# Mutating a nanobody against a Thiodictyon peptidase

The target is a peptidase from Thiodictyon, possibly just one domain of it: MTDHTPADTDCSRQEPYALQVLGEEMAPEFPHGCIVIVAPGDRRDPGSYVFAQVAGVRWFRKYVRDPQGAEYLIAEHPDYPPISLAGRDWDVLGVIVQRNIRRRIKHYP

The starting nanobody, numbered sequentially along its chain, is: QVQLVESGGGLVQAGGSLRLSCAASGRTSSNEAMGWFRQAPGKEREFVAAIIWDGGRTYYADSVKGRFTISRDNAKNTVYLQMNSLKPEDTAVYYCAAHEPEYGTIIIDLGQYYWGQGTQVTVSS

Predicted structure:
């Protein structure tokens, strides 16, 4: 009955949900057309794949930290430059826990 | 805030063509994705086609490749779906969809789409 305006944020998702990946940015690990399952939350484990928001723009990327502790979002495809998180307004929206390529499923910790 | 109004649905014989239109108002960023989904009675809503503003890249479900073409008229803020060689299996309510959050990675996120009211397409054999 009462409808809250969902247009202002998606941070309130509490259950795993599916995203379909288009394009080559996360290839070869996440090829065009694959389905990923996002577990909502703000976990920031280095090496994990995240759905994140950086200055209002949403990204599916790998979260990494360099030896000095600096944080980046990196693409799997080498032609796409790293996104530095230093000094940026950013949040993790969730962590990728599954990839589905047609009927082949890979689980991510 | 995006509002979407579909038009162009109707009854058509198998082998025929229809052109669906979706007029968008309140649309923002050039990085938006817009698309078409369809839902037949008793089935889940399924992806049909999408167009990405950046470079005008298009994506299609396998079941419609070669028969359907998605296009965009930026001046009219309208997305089109040209449907050729229609089959009875294409019978469904067709929904235009757009999402407001800006995406740097090209993805389909069904929970973030704004939906139109739908337009019925019926393909008779």
């Amino acid at each position: 009955m009462t409808d809250h305006t969902p247009a202002d944020t998606d941070c309130s998702r509490q259950e795993p949900y599916a995203l379909q990946v288009l394009g080559e940015e996360m290839a070869p690990e996440f090829p065009h057309g694959c389905i990923v399952i996002v577990a909502p939350g703000d976990r920031r484990d280095p090496g994990s794949y995240v759905f994140a928001q950086v200055a209002g723009v949403r990204w599916f990327r790998k979260y990494v930290r360099d030896p000095q502790g600096a944080e980046y979002l990196i693409a799997e495809h080498p032609d796409y430059p790293p996104i530095s998180l230093a000094g940026r307004d950013w949040d993790v929206l969730g962590v990728i826990v599954q990839r589905n390529i047609r009927r082949r499923i890979k689980h991510y910790p | 805030q995006v509002q979407l109004v579909e038009s162009g649905g109707g009854l058509v014989q198998a082998g025929g063509s229809l052109r669906l239109s979706c007029a968008a108002s309140g649309r923002t960023s050039s990085n938006e994705a817009m698309g078409w989904f369809r839902q037949a009675p008793g089935k889940e809503r399924e992806f049909v086609a999408a167009i990405i503003w950046d470079g005008g890249r298009t994506y299609y479900a396998d079941s419609v490749k070669g028969r359907f073409t998605i296009s965009r008229d930026n001046a009219k803020n309208t997305v089109y779906l040209q449907m050729n060689s229609l089959k009875p299996e294409d019978t469904a309510v067709y929904y235009c969809a757009a999402h407001e959050p800006e995406y740097g990675t090209i993805i389909i996120d069904l929970g973030q789409y704004y939906w139109g009211q739908g337009t019925q397409v019926t393909v008779s054999s």

Every structure here, and every gain, loss or lack of change in binding, is computed rather than measured.

1. Mutating Ile108 to Gln in the binder's CDR3 loop is predicted to be deleterious. The mutation trades a hydrophobic side chain for a polar one, but neither design has a reliable placement on the target, so contacts cannot explain the result.

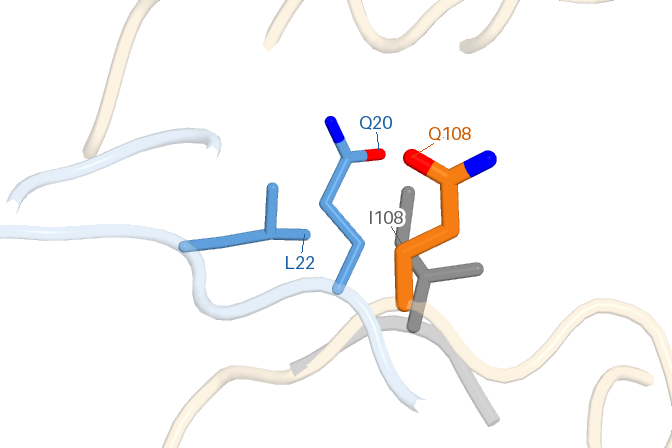
Ile108 to Gln beside the target's Gln20 and Leu22, with the old side chain gray, the new one orange and target residues blue. In every panel, a dashed line is a polar contact in that particular model; the discussion ignores those that don't recur across predictions.

2. With Tyr103 to Lys and Tyr114 to Ile, both in CDR3, the nanobody is predicted to bind worse. Two aromatic rings go and a positive charge arrives. The binding geometry remains uncertain, and neither mutation can be singled out.

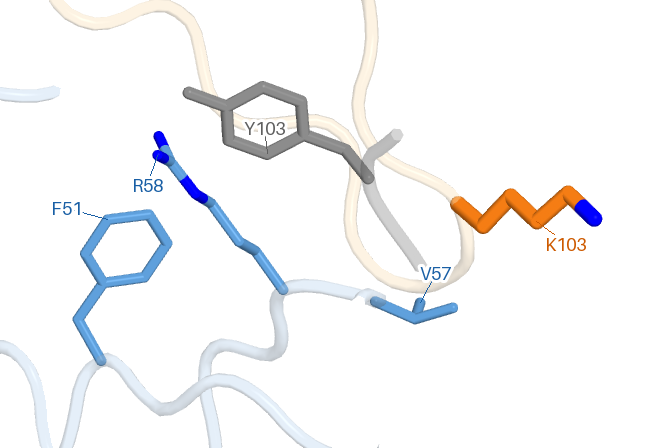
Tyr103 to Lys with the target's Phe51, Val57 and Arg58.

3. Tyr59 to Gln in CDR2, paired with Asp109 to Phe in CDR3, is predicted to diminish binding. One site loses a ring while the other gains one in place of a charge. There is again no dependable complex to interpret.

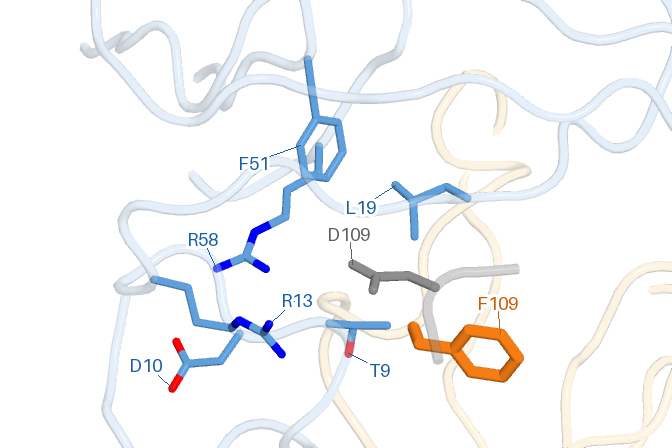
Asp109 to Phe with the target's Arg13, Leu19, Phe51 and Arg58, among others.

4. For Thr105 to Ile in CDR3, the predicted effect is negative. Isoleucine keeps threonine's branched shape but lacks its hydroxyl, though without a trustworthy model any lost hydrogen bond is a guess. The starting nanobody remains the best design so far.

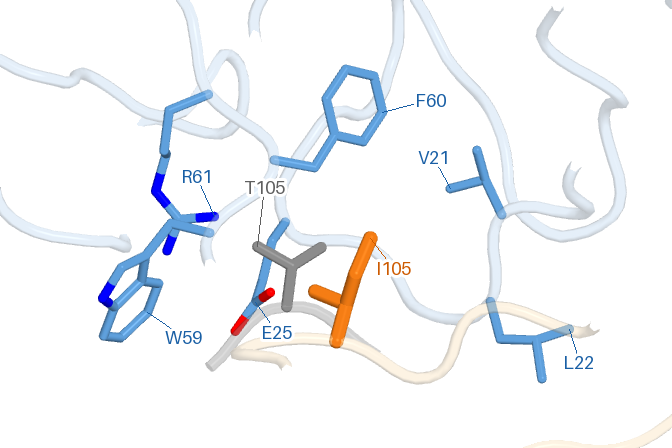
Thr105 to Ile with the target's Glu25, Trp59, Phe60 and Arg61, among others.

5. The variant combining Pro101 to Val and Gln112 to Glu, both in CDR3, is predicted to bind better. A credible complex now emerges, with Val101 against the target's Arg58 and Glu112 against its Arg13. Removing proline may free the loop backbone, and glutamate should suit an arginine neighbor, but their contributions cannot be separated. Both carry forward.

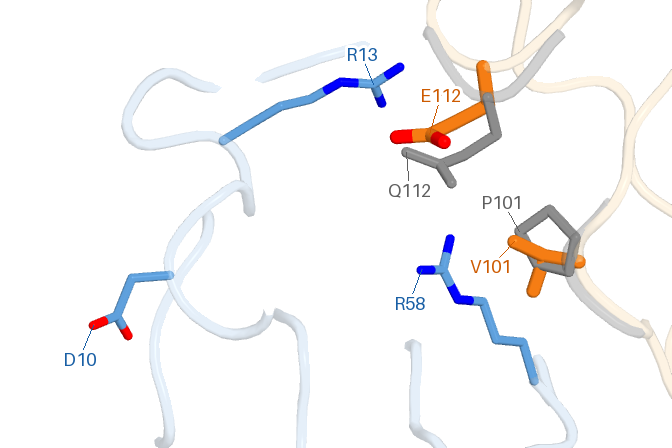
Pro101 to Val and Gln112 to Glu with the target's Asp10, Arg13 and Arg58.

6. Changing Ile108 to Phe is predicted to boost binding. The position keeps its backbone hydrogen bond to the target's Gln20, yet loses its packing against that residue and Leu22. Elsewhere, the binder's Leu110 gains packing and a backbone hydrogen bond with the target's Ala18, and the bond to the target's Glu25 passes from Thr105 to the backbone of Ile106. The benefit may come from the loop settling better along the target's strand. Phe108 is kept.

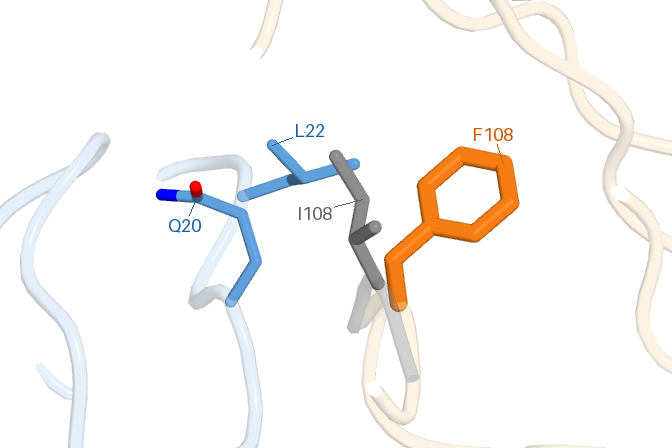
Ile108 to Phe with the target's Gln20 and Leu22.

7. Glu102 to Lys and Ile106 to Val, both in CDR3, are together predicted to be beneficial. Despite the reversed charge, Lys102 touches the target's Val57 and bonds to its Arg58 backbone just as glutamate did. The smaller Val106 retains the hydrogen bonds to the target's Leu22 and Glu25, and extends its packing from Leu22 to Gly23. A closer fit is plausible, though such small differences explain little. Both mutations stay.

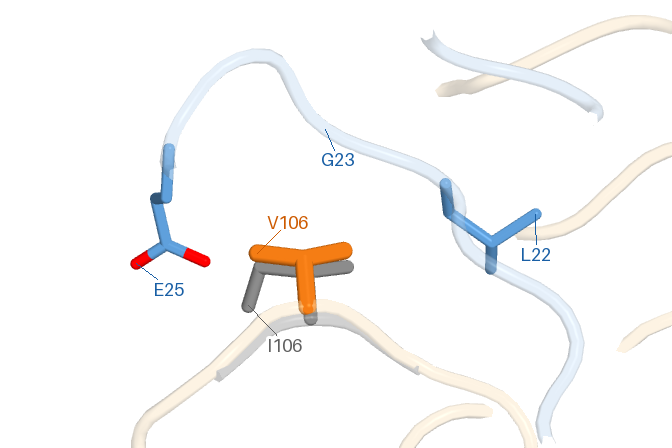
Ile106 to Val with the target's Leu22, Gly23 and Glu25.

8. With Glu32 to Asp in CDR1, plus Ile107 to Val and Tyr113 to Leu in CDR3, the nanobody is predicted to bind far more tightly. Binder positions 32 and 113 make no lasting target contact before or after. Residue 107 stays against the target's Leu19 and exchanges Phe51 for Phe60, while the binder's Thr105, Asp109 and Leu110 gain packing on the target's Trp59, Tyr17 and Gln20, respectively. Valine may let the loop sit deeper on this hydrophobic patch, but the other mutations could help indirectly. All three are retained.

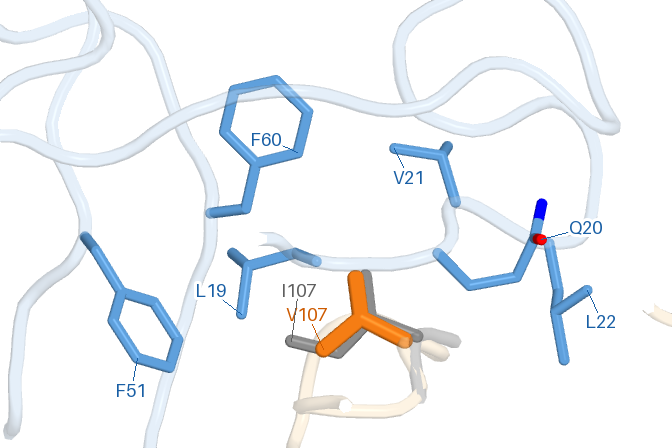
Ile107 to Val with the target's Leu19, Val21, Phe51 and Phe60, among others.

9. The pair Gly104 to Phe and Thr105 to Tyr, in CDR3, is predicted to bind much worse. Gly104 had a backbone hydrogen bond with the target's Arg58, whereas phenylalanine only grazes the area. Thr105 lay against the target's Trp59 and Phe60 and hydrogen-bonded to Arg61 and the Phe60 backbone; tyrosine merely rests on Arg58. The binder's Val101 and Lys102 lose their contacts too, suggesting that the two rings push this stretch out of place.

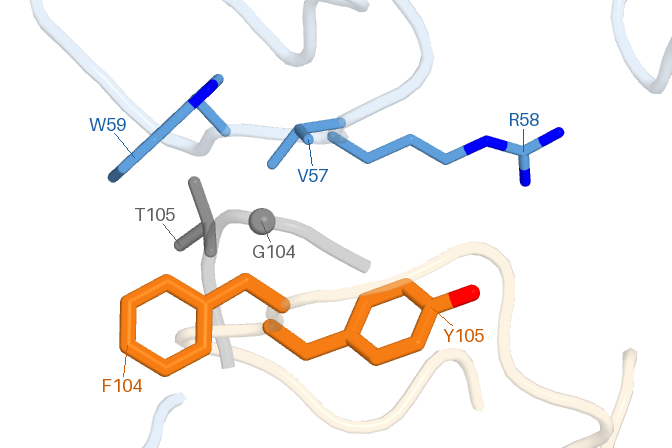
Gly104 to Phe and Thr105 to Tyr with the target's Val57, Arg58 and Trp59, the old binder overlaid on the new pose.

10. For Tyr103 to Thr, the predicted effect is positive. Tyrosine lay against the target's Phe51 and Arg58, while threonine only brushes Val57 and Arg58. With the ring gone, the binder's Val107 trades the target's Leu19 for Val21 and Phe51, and its Asp109 forms a salt bridge with the target's Arg58. The tyrosine may have occupied space that its neighbors use better. Thr103 joins the best design so far.

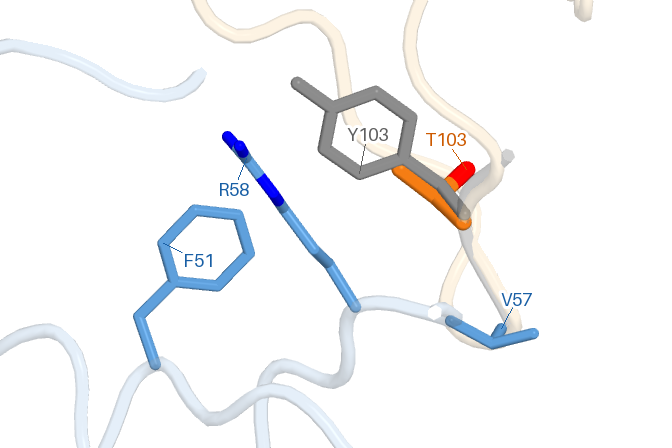
Tyr103 to Thr with the target's Phe51, Val57 and Arg58.

11. On its own, Gly104 to Met is predicted to diminish binding sharply. Methionine keeps the backbone bond to the target's Arg58 and adds packing on Val57 and Trp59. However, the binder's Asp109 loses its salt bridge to Arg58, and the bond to the target's Glu25 shifts from Val106 to Thr105. The loop may need glycine's small size or backbone freedom here.

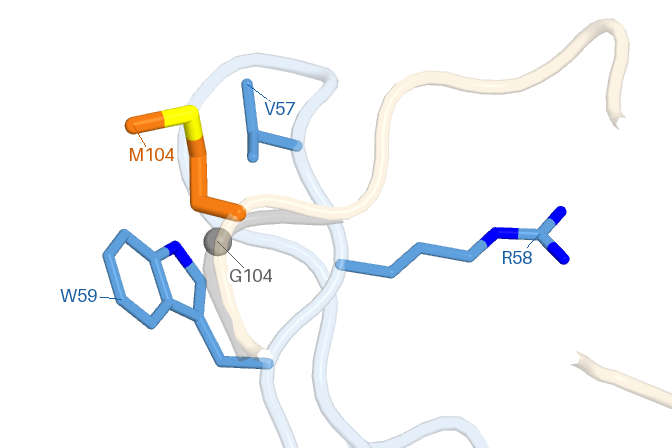
Gly104 to Met with the target's Val57, Arg58 and Trp59.

12. Combining Gly104 to Ala with Leu110 to Phe in CDR3 is predicted to be strongly deleterious. Alanine touches the target's Trp59 and keeps the Arg58 backbone bond, but the binder's Val106 and Asp109 lose the same bonds as with methionine. Phe110 reaches the target's Ile35 yet gives up leucine's backbone bond to Ala18, and the binder's Glu112 leaves the target's Arg13. Even a methyl group at 104 may disturb the loop, although Phe110 could share the blame.

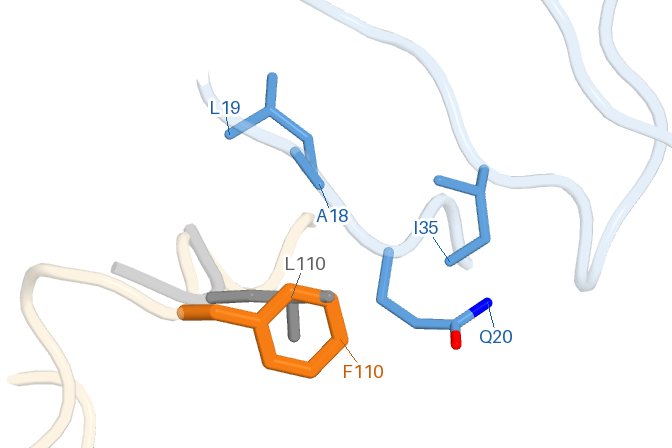
Leu110 to Phe with the target's Ala18, Leu19, Gln20 and Ile35.

13. Asp54 to Ser in CDR2, together with Asp109 to Val, is predicted to bind more tightly. Binder residue 54 has no persistent target contact in either form. Val109 gives up aspartate's salt bridges to the target's Arg13 and Arg58, keeps its packing on Tyr17 and Leu19, and adds Phe51. The binder's Glu112 also loses contact with Arg13. A compact nonpolar group may suit this hydrophobic spot better than a charge, though the mutation is not tested alone. Both carry forward.

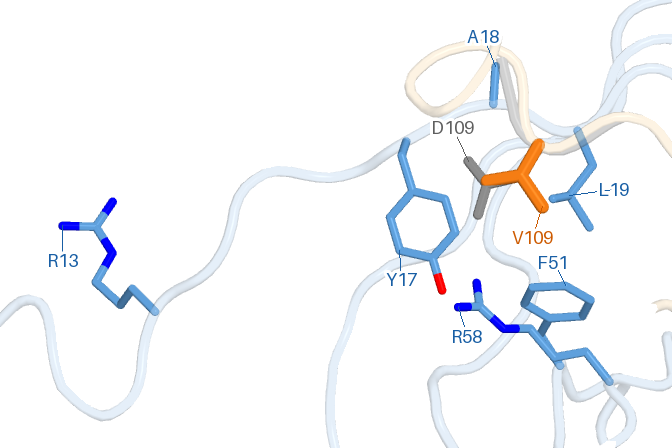
Asp109 to Val with the target's Arg13, Tyr17, Leu19, Phe51 and Arg58, among others.

14. The variant with Ser29 to Phe in CDR1 and Val106 to Ile is predicted to bind more weakly. Binder position 29 makes no steady contact either way. Ile106 still packs and bonds with the target's Leu22 but loses the backbone hydrogen bond to Glu25, while the binder's Phe108 gains packing on the target's Gln20. A preference for valine would fit variant 7, though both comparisons include a second mutation.

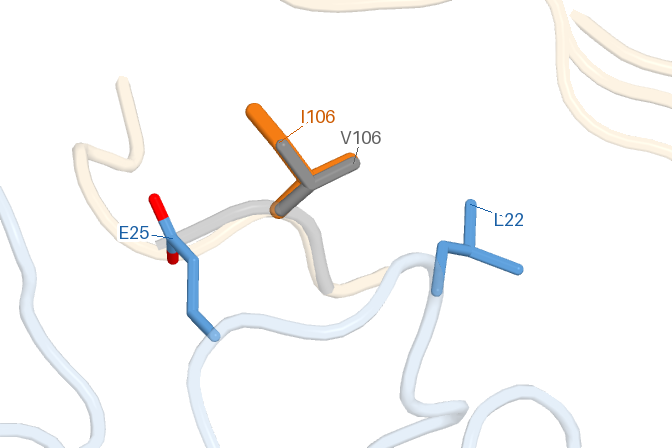
Val106 to Ile with the target's Leu22 and Glu25.

15. Val101 to Ile is predicted to be neutral. Both branched side chains rest against the target's Arg58, so the extra carbon appears to be tolerated without adding anything. Valine stays.

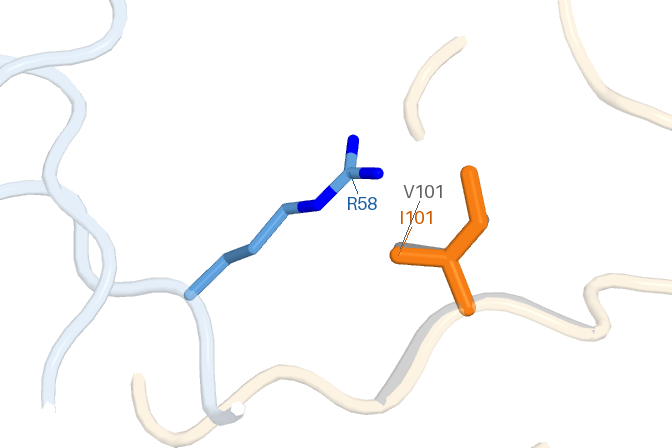
Val101 to Ile with the target's Arg58.

16. With Val107 to Tyr, Phe108 to Pro and Leu110 to Ser, the nanobody is predicted to bind far worse. No reliable complex remains. Previously, Val107 nestled against the target's Val21, Phe51 and Phe60, while Phe108 and Leu110 made backbone bonds with its Gln20 and Ala18. Tyrosine may be too bulky, proline lacks the backbone NH used in strand pairing, and serine offers little hydrophobic surface. Any of these could contribute.

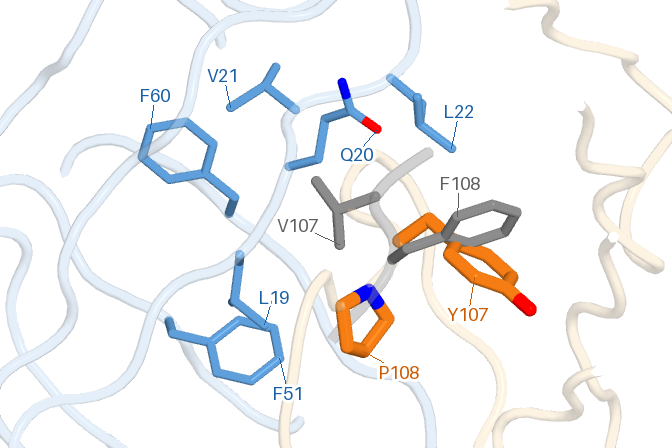
Val107 to Tyr and Phe108 to Pro with the target's Gln20, Val21, Leu22, Phe51 and Phe60, among others.

The best design overall is variant 13, which has a confidently modelled interface and is predicted to bind far better than the start: QVQLVESGGGLVQAGGSLRLSCAASGRTSSNDAMGWFRQAPGKEREFVAAIIWSGGRTYYADSVKGRFTISRDNAKNTVYLQMNSLKPEDTAVYYCAAHEVKTGTVVFVLGELYWGQGTQVTVSS

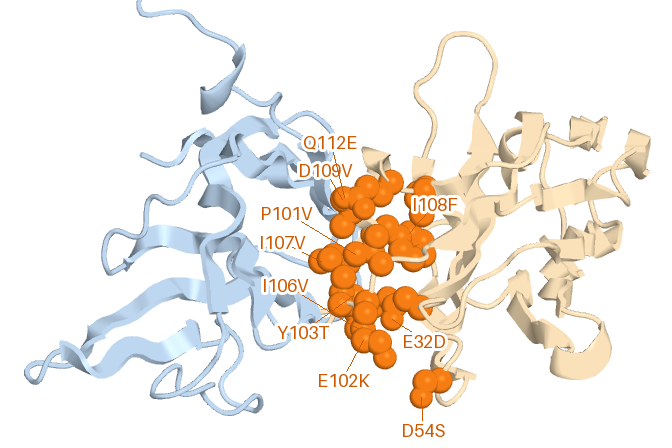
The final complex, with the target pale blue, the binder pale orange and side chains that differ from the start as orange spheres.

The predictions favor a CDR3 that pairs backbone to backbone with two stretches of this target. Binder residues 106, 108 and 110 bond to the target's Leu22, Gln20 and Ala18, while 102 and 104 bond to its Arg58. Outside CDR3, the binder's Phe47 and Tyr59 cover the target's Leu22, and the backbone of Tyr60 bonds to its His32.

For side chains, the models favor compact hydrophobic residues at 106, 107 and 109, with the last two facing the patch around the target's Phe51. Phe suits 108, Leu suits 110, and Val or Ile serves at 101. Position 103 does better with Thr than Tyr, 104 favors Gly, and Thr105 supplies both packing and hydrogen bonds. Glu112 ends in a salt bridge with the target's Arg58.

The predictions argue against any of the tested side chains at 104, against replacing Thr105, and probably against proline in the paired strand. They also caution against chasing individual contacts, since added packing or a salt bridge seems to matter less than how the whole loop fits.